# Fitting an antibody Fv to a DUF6378 helical surface

How does an antibody grip a helical surface on which charged, polar and greasy side chains sit side by side? Covering a polar group costs it its water, so the binder has to offer suitable partners while also matching the shape. The target posing this problem is a DUF6378 domain-containing protein, possibly just one domain of it.

Target sequence: MEVKEILEQREQTHGTFEEQSSISQTLKHTLGKYSYKLTPQQREAMQMIMHKQARILAGDPNVKDHWVDIAGYATLVAKELKE

Starting Fv: VH: QVQLVQSGAEVKKPGASVKVSCKASGYTFGFYSISWVRQAPGQGLEWMGVIIGPLNTYYAQKLQGRVTMTTDTSTSTAYMELRSLRSDDTAVYYCARYDWGYLDVWGQGTTVTVSS VL: DIQMTQSPSSLSASVGDRVTITCRASEDILKALSWYQQKPGKAPKLLIYAADRLHTGVPSRFSGSGSGTDFTLTISSLQPEDFATYYCQQGDLNTTFGQGTKLEIK

Structure prediction before any mutation:
Amino acid sequence: MEVKEILEQREQTHGTFEEQSSISQTLKHTLGKYSYKLTPQQREAMQMIMHKQARILAGDPNVKDHWVDIAGYATLVAKELKE
Amino acid sequence: QVQLVQSGAEVKKPGASVKVSCKASGYTFGFYSISWVRQAPGQGLEWMGVIIGPLNTYYAQKLQGRVTMTTDTSTSTAYMELRSLRSDDTAVYYCARYDWGYLDVWGQGTTVTVSS
Amino acid sequence: DIQMTQSPSSLSASVGDRVTITCRASEDILKALSWYQQKPGKAPKLLIYAADRLHTGVPSRFSGSGSGTDFTLTISSLQPEDFATYYCQQGDLNTTFGQGTKLEIK
């Protein structure tokens, strides 16, 4: 299978890298004014969540792992919080 | 280990164009935006614009129509092209990684001299 | 556009002095403000982000404060390597820098 064909198959499930990075970075910039409230760990988790949201919106929203990954990043932050 | 390495110094005539490259390494290129900042001799920092992923650009109002910012994700390289150069475009041009509202990593700078 | 006004434009101080530099925004920017140090012939270097958070590797004698429109950079005990120009920057989409504050040794 040619590299071009492999990349086209990944674009079906993930969207193009251009679409993904444009969506995720636009979300990050929109929220950026309020980022001072976040710890470095929370900033990293939110960035990864937005990256997964971008993959969902640019690609196939029925890819289970995108949704599982969002839950994973949210859980990593939640585990460090106290009541 | 995060680095931004810029292309070399340029000398140009008024009316020409210049295209400065900024190669990124040590991080996932698509997770961060690239901002461009220039500094005329003896002057302060002047923001030129930002490229937010390949599809979105925001330029300083005074540069609208003369500047184009692009990226090549396959080489992790950002480009800034300034057209219709004037003598007051003589400056050091910096690329910087834009993250959450601040510029945490800067290129070494590219001196562009415009002389008649 | 949001204008950023720094005060003073320049100052002279001695090693060991406490130095303050102020930055005023033309509208409320919450804590979306950063401070940079630039030495002659070098690229700027991030010192403070989110108004009051120290960037990695920055000496603890540097501190930032403020929110809304008024912000301060403080050097608690000036060292010889701190002679530089300092810039504030608001971090909204339409980024703006203050005009700079040149810090010189007496």

All structures here are models, and computation, not experiment, decides whether a mutation strengthens, weakens or maintains binding. Binder residues carry HC or LC for heavy or light chain and are numbered sequentially along each; unprefixed residues belong to the target. Each variant is built on and compared with the baseline, the best design so far.

## 1. What does LC Y49T do in the framework?

The variant ranks level with the baseline and is not kept. The tyrosine lies against R43, whereas the shorter threonine makes no lasting contact. Aromatic rings often pair well with arginine, but this pairing appears dispensable.

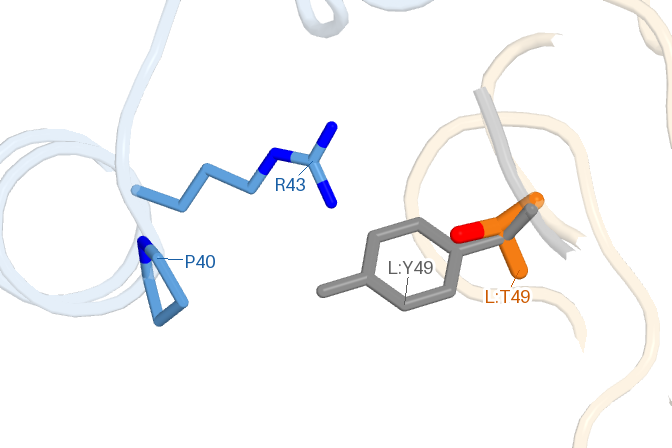
LC Y49T near target P40 and R43, with the old side chain gray, the new one orange and target residues blue. Here and below, any dashes link polar atoms that lie close in one sampled model; only those that persist from model to model count as bonds in the text.

## 2. How does HC G101T fare in CDR-H3?

It is superior by the score and becomes the baseline. The glycine has no stable contact, while threonine settles against G32, which HC W100 stops covering. A glycine in a helix leaves a shallow hollow, and a small branched side chain plausibly fills it. Threonine may also steady the loop.

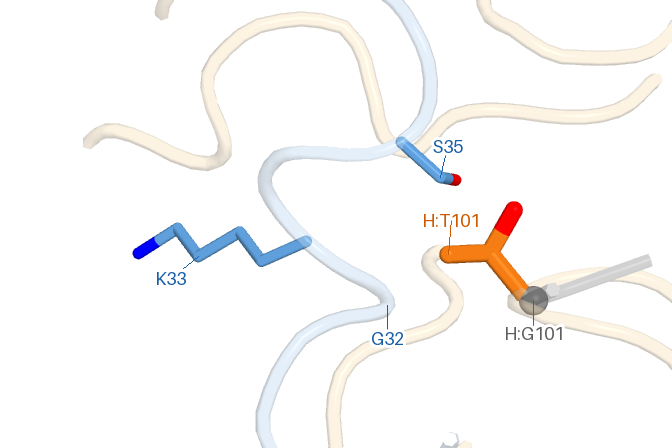
HC G101T with target G32, K33 and S35.

## 3. What follows from HC S33R and HC I52D together?

The variant ranks far lower and is discarded. In the baseline, HC S33 in CDR-H1 hydrogen-bonds to Q25 and H29, and HC I52 in CDR-H2 rests on the same residues. The variant cannot be placed reliably, so its contacts are unknown. Crowding by arginine or burial of either charge could be responsible.

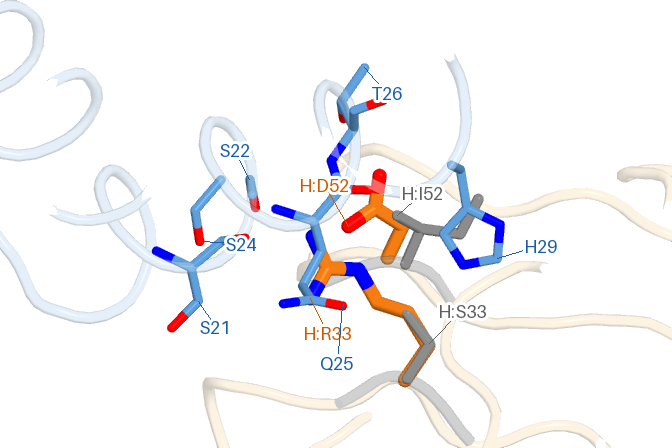
HC S33R and HC I52D, overlaid on the earlier design's pose, with target S22, Q25, T26 and H29.

## 4. What is the effect of LC D28Y in CDR-L1?

The ranking is essentially unchanged, and the aspartate stays. Its backbone hydrogen bond to K33 gives way to a glancing contact from tyrosine, and HC F31 loses its backbone bond to K28. Neither bond seems essential.

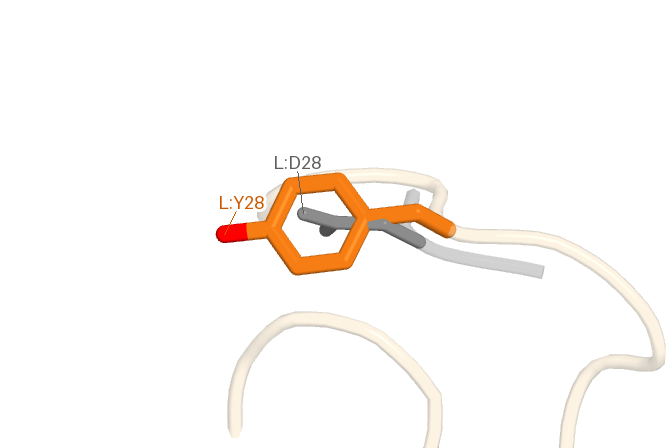
LC D28Y, with no target residue near enough to be drawn.

## 5. How do HC T101G and LC N94D perform as a pair?

They are inferior by the score, so the baseline stands. Returning HC 101 to glycine removes the packing on G32, while LC 94 in CDR-L3 has no persistent contact as either residue. Given variant 2, losing threonine is the likelier cause, though the added charge is not tested alone.

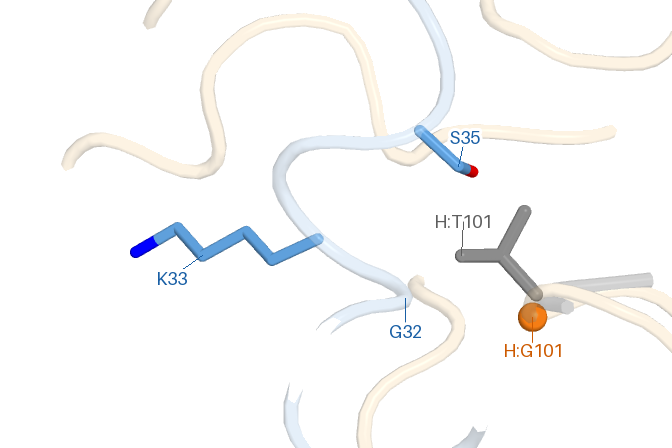
HC T101G with target G32, K33 and S35.

## 6. Where does HC Y98Q in CDR-H3 rank?

It ranks lower and is dropped. Tyrosine packs against H29, whereas glutamine hydrogen-bonds to it, suggesting that a ring serves better here than a flexible amide. The backbone bond from HC F31 to K28 also goes, but variant 4 loses that without penalty.

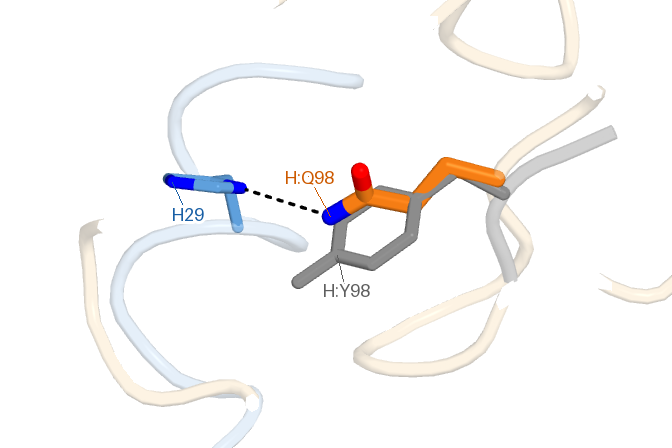
HC Y98Q beside target H29.

## 7. What comes of HC G30A with LC L30G?

By the score, the pair is inferior and goes no further. In CDR-H1, glycine only grazes the target, and alanine gains a backbone hydrogen bond to S21. In CDR-L1, removing leucine erases its packing on K33, Y34 and Y36. LC D28 also loses its bond to K33, and HC T73 its contacts with F17 and E18. Uncovering the tyrosines is a plausible cost, but the mutations cannot be judged separately.

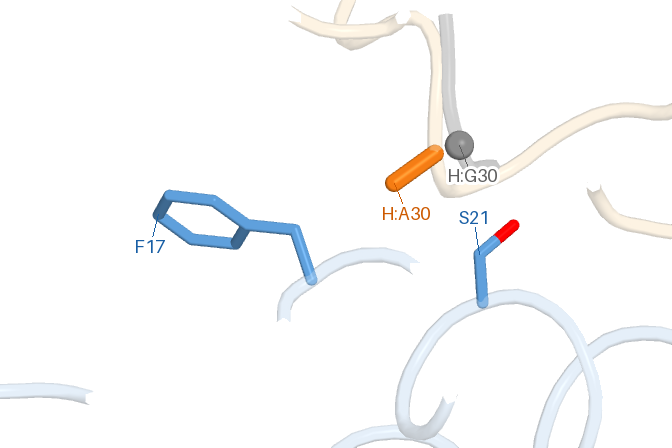
HC G30A with target F17 and S21.

## 8. What does HC L55N change in CDR-H2?

The variant is on a par with the baseline and is set aside. Leucine packs against S22 and bonds to it through the backbone; asparagine holds neither contact. Meanwhile HC S33 gains a backbone bond to Q25 and HC T73 packs on E18, which may compensate.

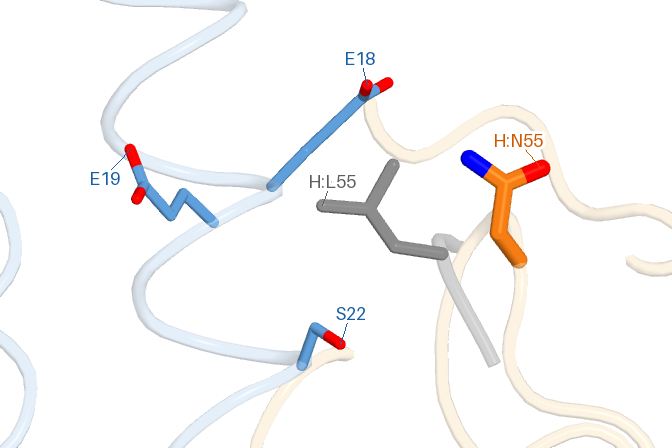
HC L55N near target E18, E19 and S22.

## 9. How does CDR-H3 respond to HC Y102N?

The rank barely moves, and the baseline is retained. Tyrosine only brushes R43, and asparagine has no steady partner. The ring apparently contributes little, and a neutral amide adds nothing evident.

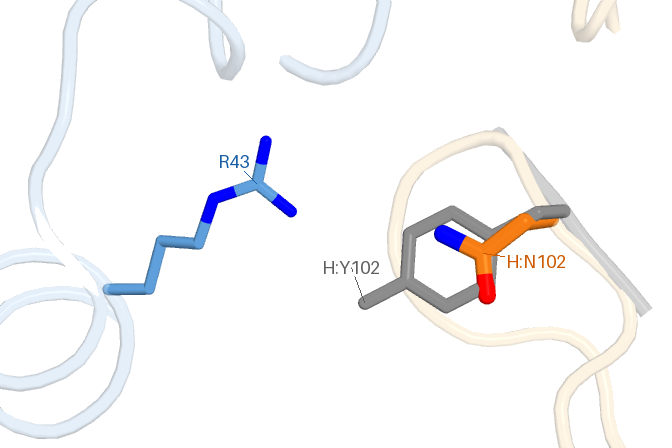
HC Y102N near target R43.

## 10. What happens with HC G53Y in CDR-H2?

This variant ranks lower and is not adopted. Glycine skims S21 and S22, and tyrosine, for all its bulk, merely skims E18 and S22. HC F31 again loses its backbone bond to K28. These contacts explain little; the loop may need glycine's small size or backbone freedom.

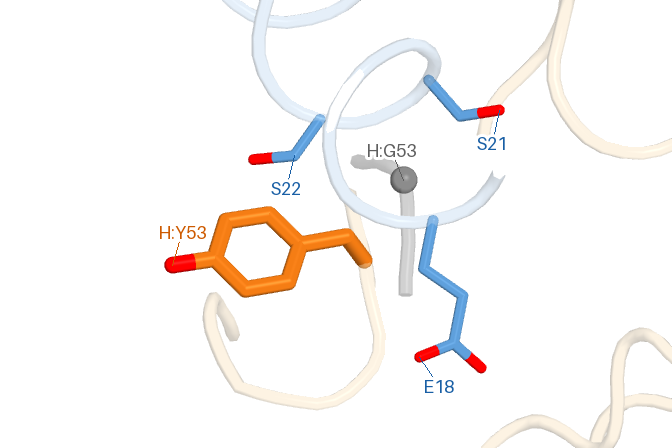
HC G53Y with target E18, S21 and S22.

## 11. How do HC Y32N and HC I52S compare with the baseline?

Together they are inferior by the score, and both are left behind. HC 32 in CDR-H1 touches Q25, K28 and Q47 only lightly, before and after. At HC 52, serine trades isoleucine's packing on Q25 and H29 for a hydrogen bond to H29. HC S33 gains a backbone bond to Q25 as HC F31 loses its own to K28. Serine may be too small, or the missing ring may have supported CDR-H1.

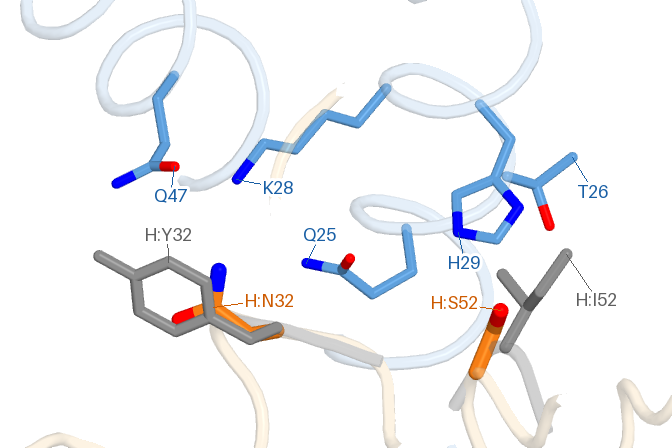
HC Y32N and HC I52S with target Q25, T26, K28, H29 and Q47.

## 12. What does LC Y49R bring to the framework?

It brings a lower rank, so tyrosine remains. Packing against R43 is replaced by a positive charge close to that arginine. Since threonine gives up the same packing harmlessly, repulsion is the probable explanation.

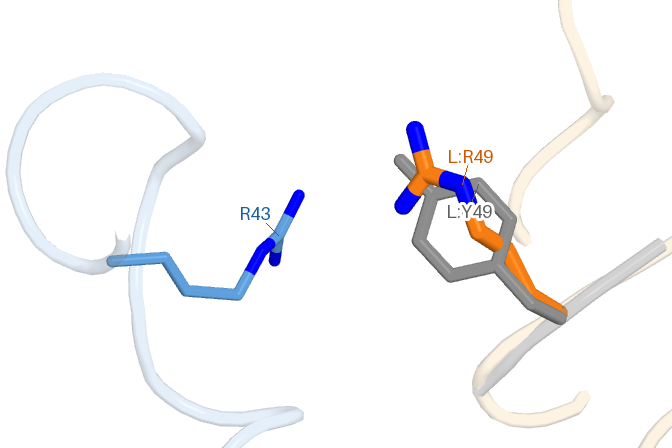
LC Y49R beside target R43.

## 13. What difference does HC Y32F make?

The score puts it about even with the baseline, which stays in place. Phenylalanine keeps tyrosine's faint contacts with Q25, K28 and Q47. The hydroxyl looks unnecessary, though this does not show whether the ring is needed.

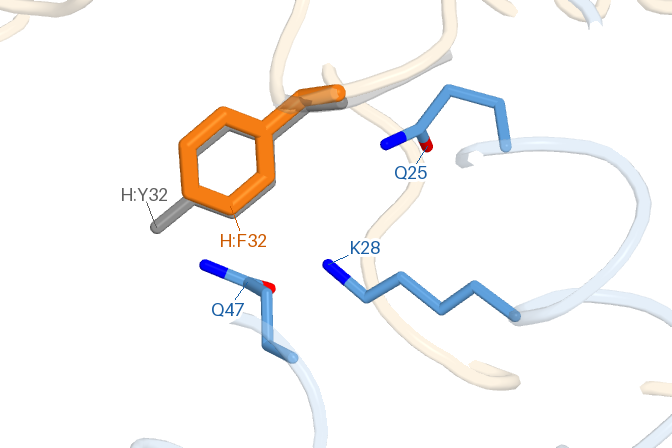
HC Y32F with target Q25, K28 and Q47.

## 14. What results from HC Y98F plus HC Y102E?

The pair ranks higher, and both mutations enter the baseline. Phenylalanine preserves the ring packing on H29 that glutamine gives up in variant 6. At HC 102, glutamate turns a marginal contact with R43 into a salt bridge. Because asparagine there changes little, the negative charge is an appealing explanation, but neither mutation is tested alone.

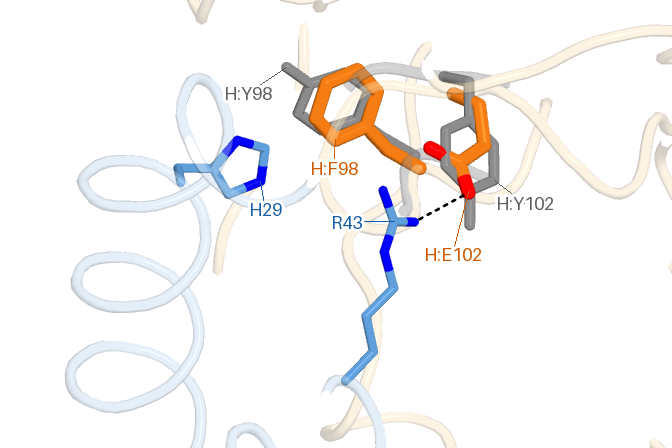
HC Y98F and HC Y102E with target H29 and R43.

## 15. How does HC I52N fare by itself?

It is superior by the score and is carried forward. Asparagine keeps isoleucine's packing on Q25 and H29, extends it to T26 and hydrogen-bonds to H29. Nearby, the backbones of HC G30, HC Y32 and HC G53 gain bonds to Q25. Lost are the bonds from HC F31 to Q25, HC S33 to H29 and HC T73 to E18.

Serine also bonds to H29 in variant 11, but without the packing. Asparagine probably suits this polar patch because it both fills the space and supplies a hydrogen-bonding partner.

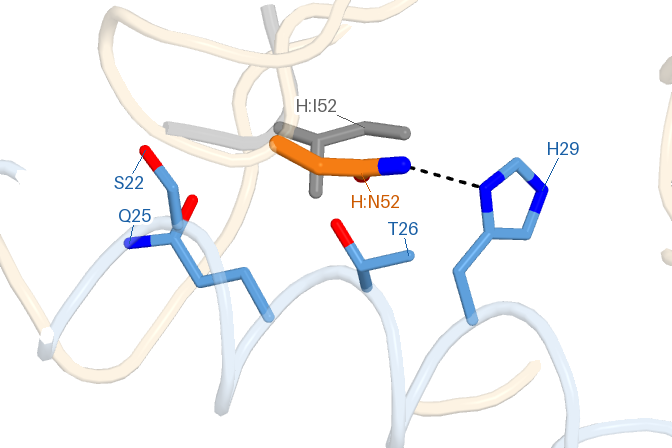
HC I52N with target S22, Q25, T26 and H29.

## 16. What do HC N52K and LC D28E do in combination?

The combination ranks lower and is not retained. Lysine still leans on H29 but lacks asparagine's hydrogen bond and its packing on Q25 and T26. Bonds to Q25 shift from HC Y32 and HC G53 to HC F31 and HC S33, and HC N56 leaves T26. At LC 28, now only grazing K33, glutamate restores a backbone bond. As that position tolerates tyrosine, the long, charged lysine is the likelier cause, though this is unproven.

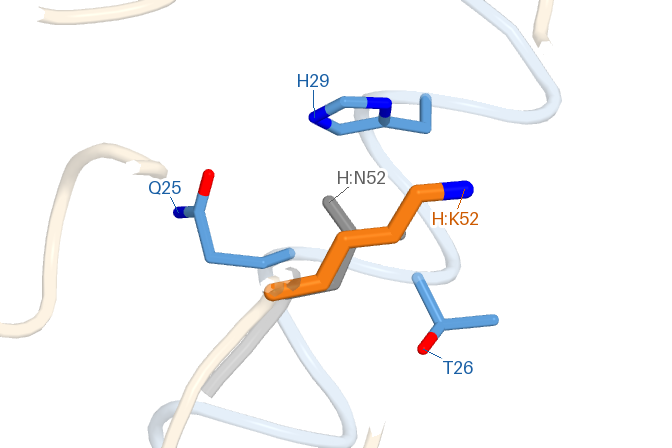
HC N52K with target Q25, T26 and H29.

## 17. What is the outcome of HC D99W in CDR-H3?

The variant is inferior by the score, and aspartate is kept. Its salt bridge with K28 is exchanged for tryptophan packing across K28, R43, E44 and Q47, while HC N56 slips off T26 and HC W100 off Q47. Broader coverage evidently does not repay these losses, perhaps because the ring shields charged groups without pairing them.

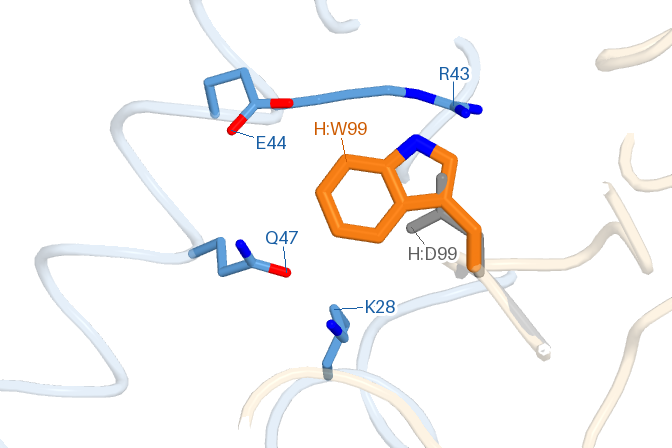
HC D99W with target K28, R43, E44 and Q47.

## What does this target want from a binder?

The best design is variant 15, carrying HC I52N, HC Y98F, HC G101T and HC Y102E. It ranks far higher than the start, and its predicted interface is of moderate confidence.

Final Fv: VH: QVQLVQSGAEVKKPGASVKVSCKASGYTFGFYSISWVRQAPGQGLEWMGVINGPLNTYYAQKLQGRVTMTTDTSTSTAYMELRSLRSDDTAVYYCARFDWTELDVWGQGTTVTVSS VL: DIQMTQSPSSLSASVGDRVTITCRASEDILKALSWYQQKPGKAPKLLIYAADRLHTGVPSRFSGSGSGTDFTLTISSLQPEDFATYYCQQGDLNTTFGQGTKLEIK

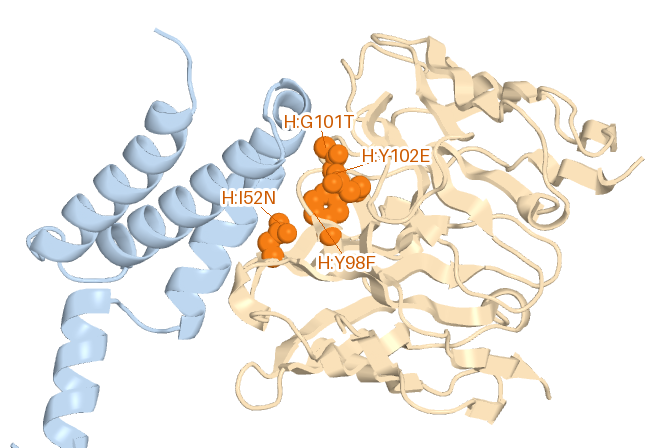
The final complex, with the target pale blue, the binder pale orange and side chains that differ from the start as orange spheres.

Around Q25, T26 and H29, the predictions favor a compact, neutral amide at HC 52, glycine at HC 53 and an aromatic ring at HC 98. Over G32, they prefer threonine to glycine at HC 101. They also favor acids facing the basic residues: HC D99 for K28 and, with less certainty, HC E102 for R43.

Hydrophobic packing completes the modelled interface, with HC F31 on M48 and H51, HC W100 reaching M46 and M50, and LC L30 on Y34 and Y36, although none is tested alone. LC 28 and HC 55 appear more forgiving.

The predictions disfavor positive charge at LC 49 and bulky rings at HC 53 or HC 99, and, in paired mutations, charged residues at HC 52. They also caution against giving up packing for a lone hydrogen bond, or a salt bridge for mere coverage.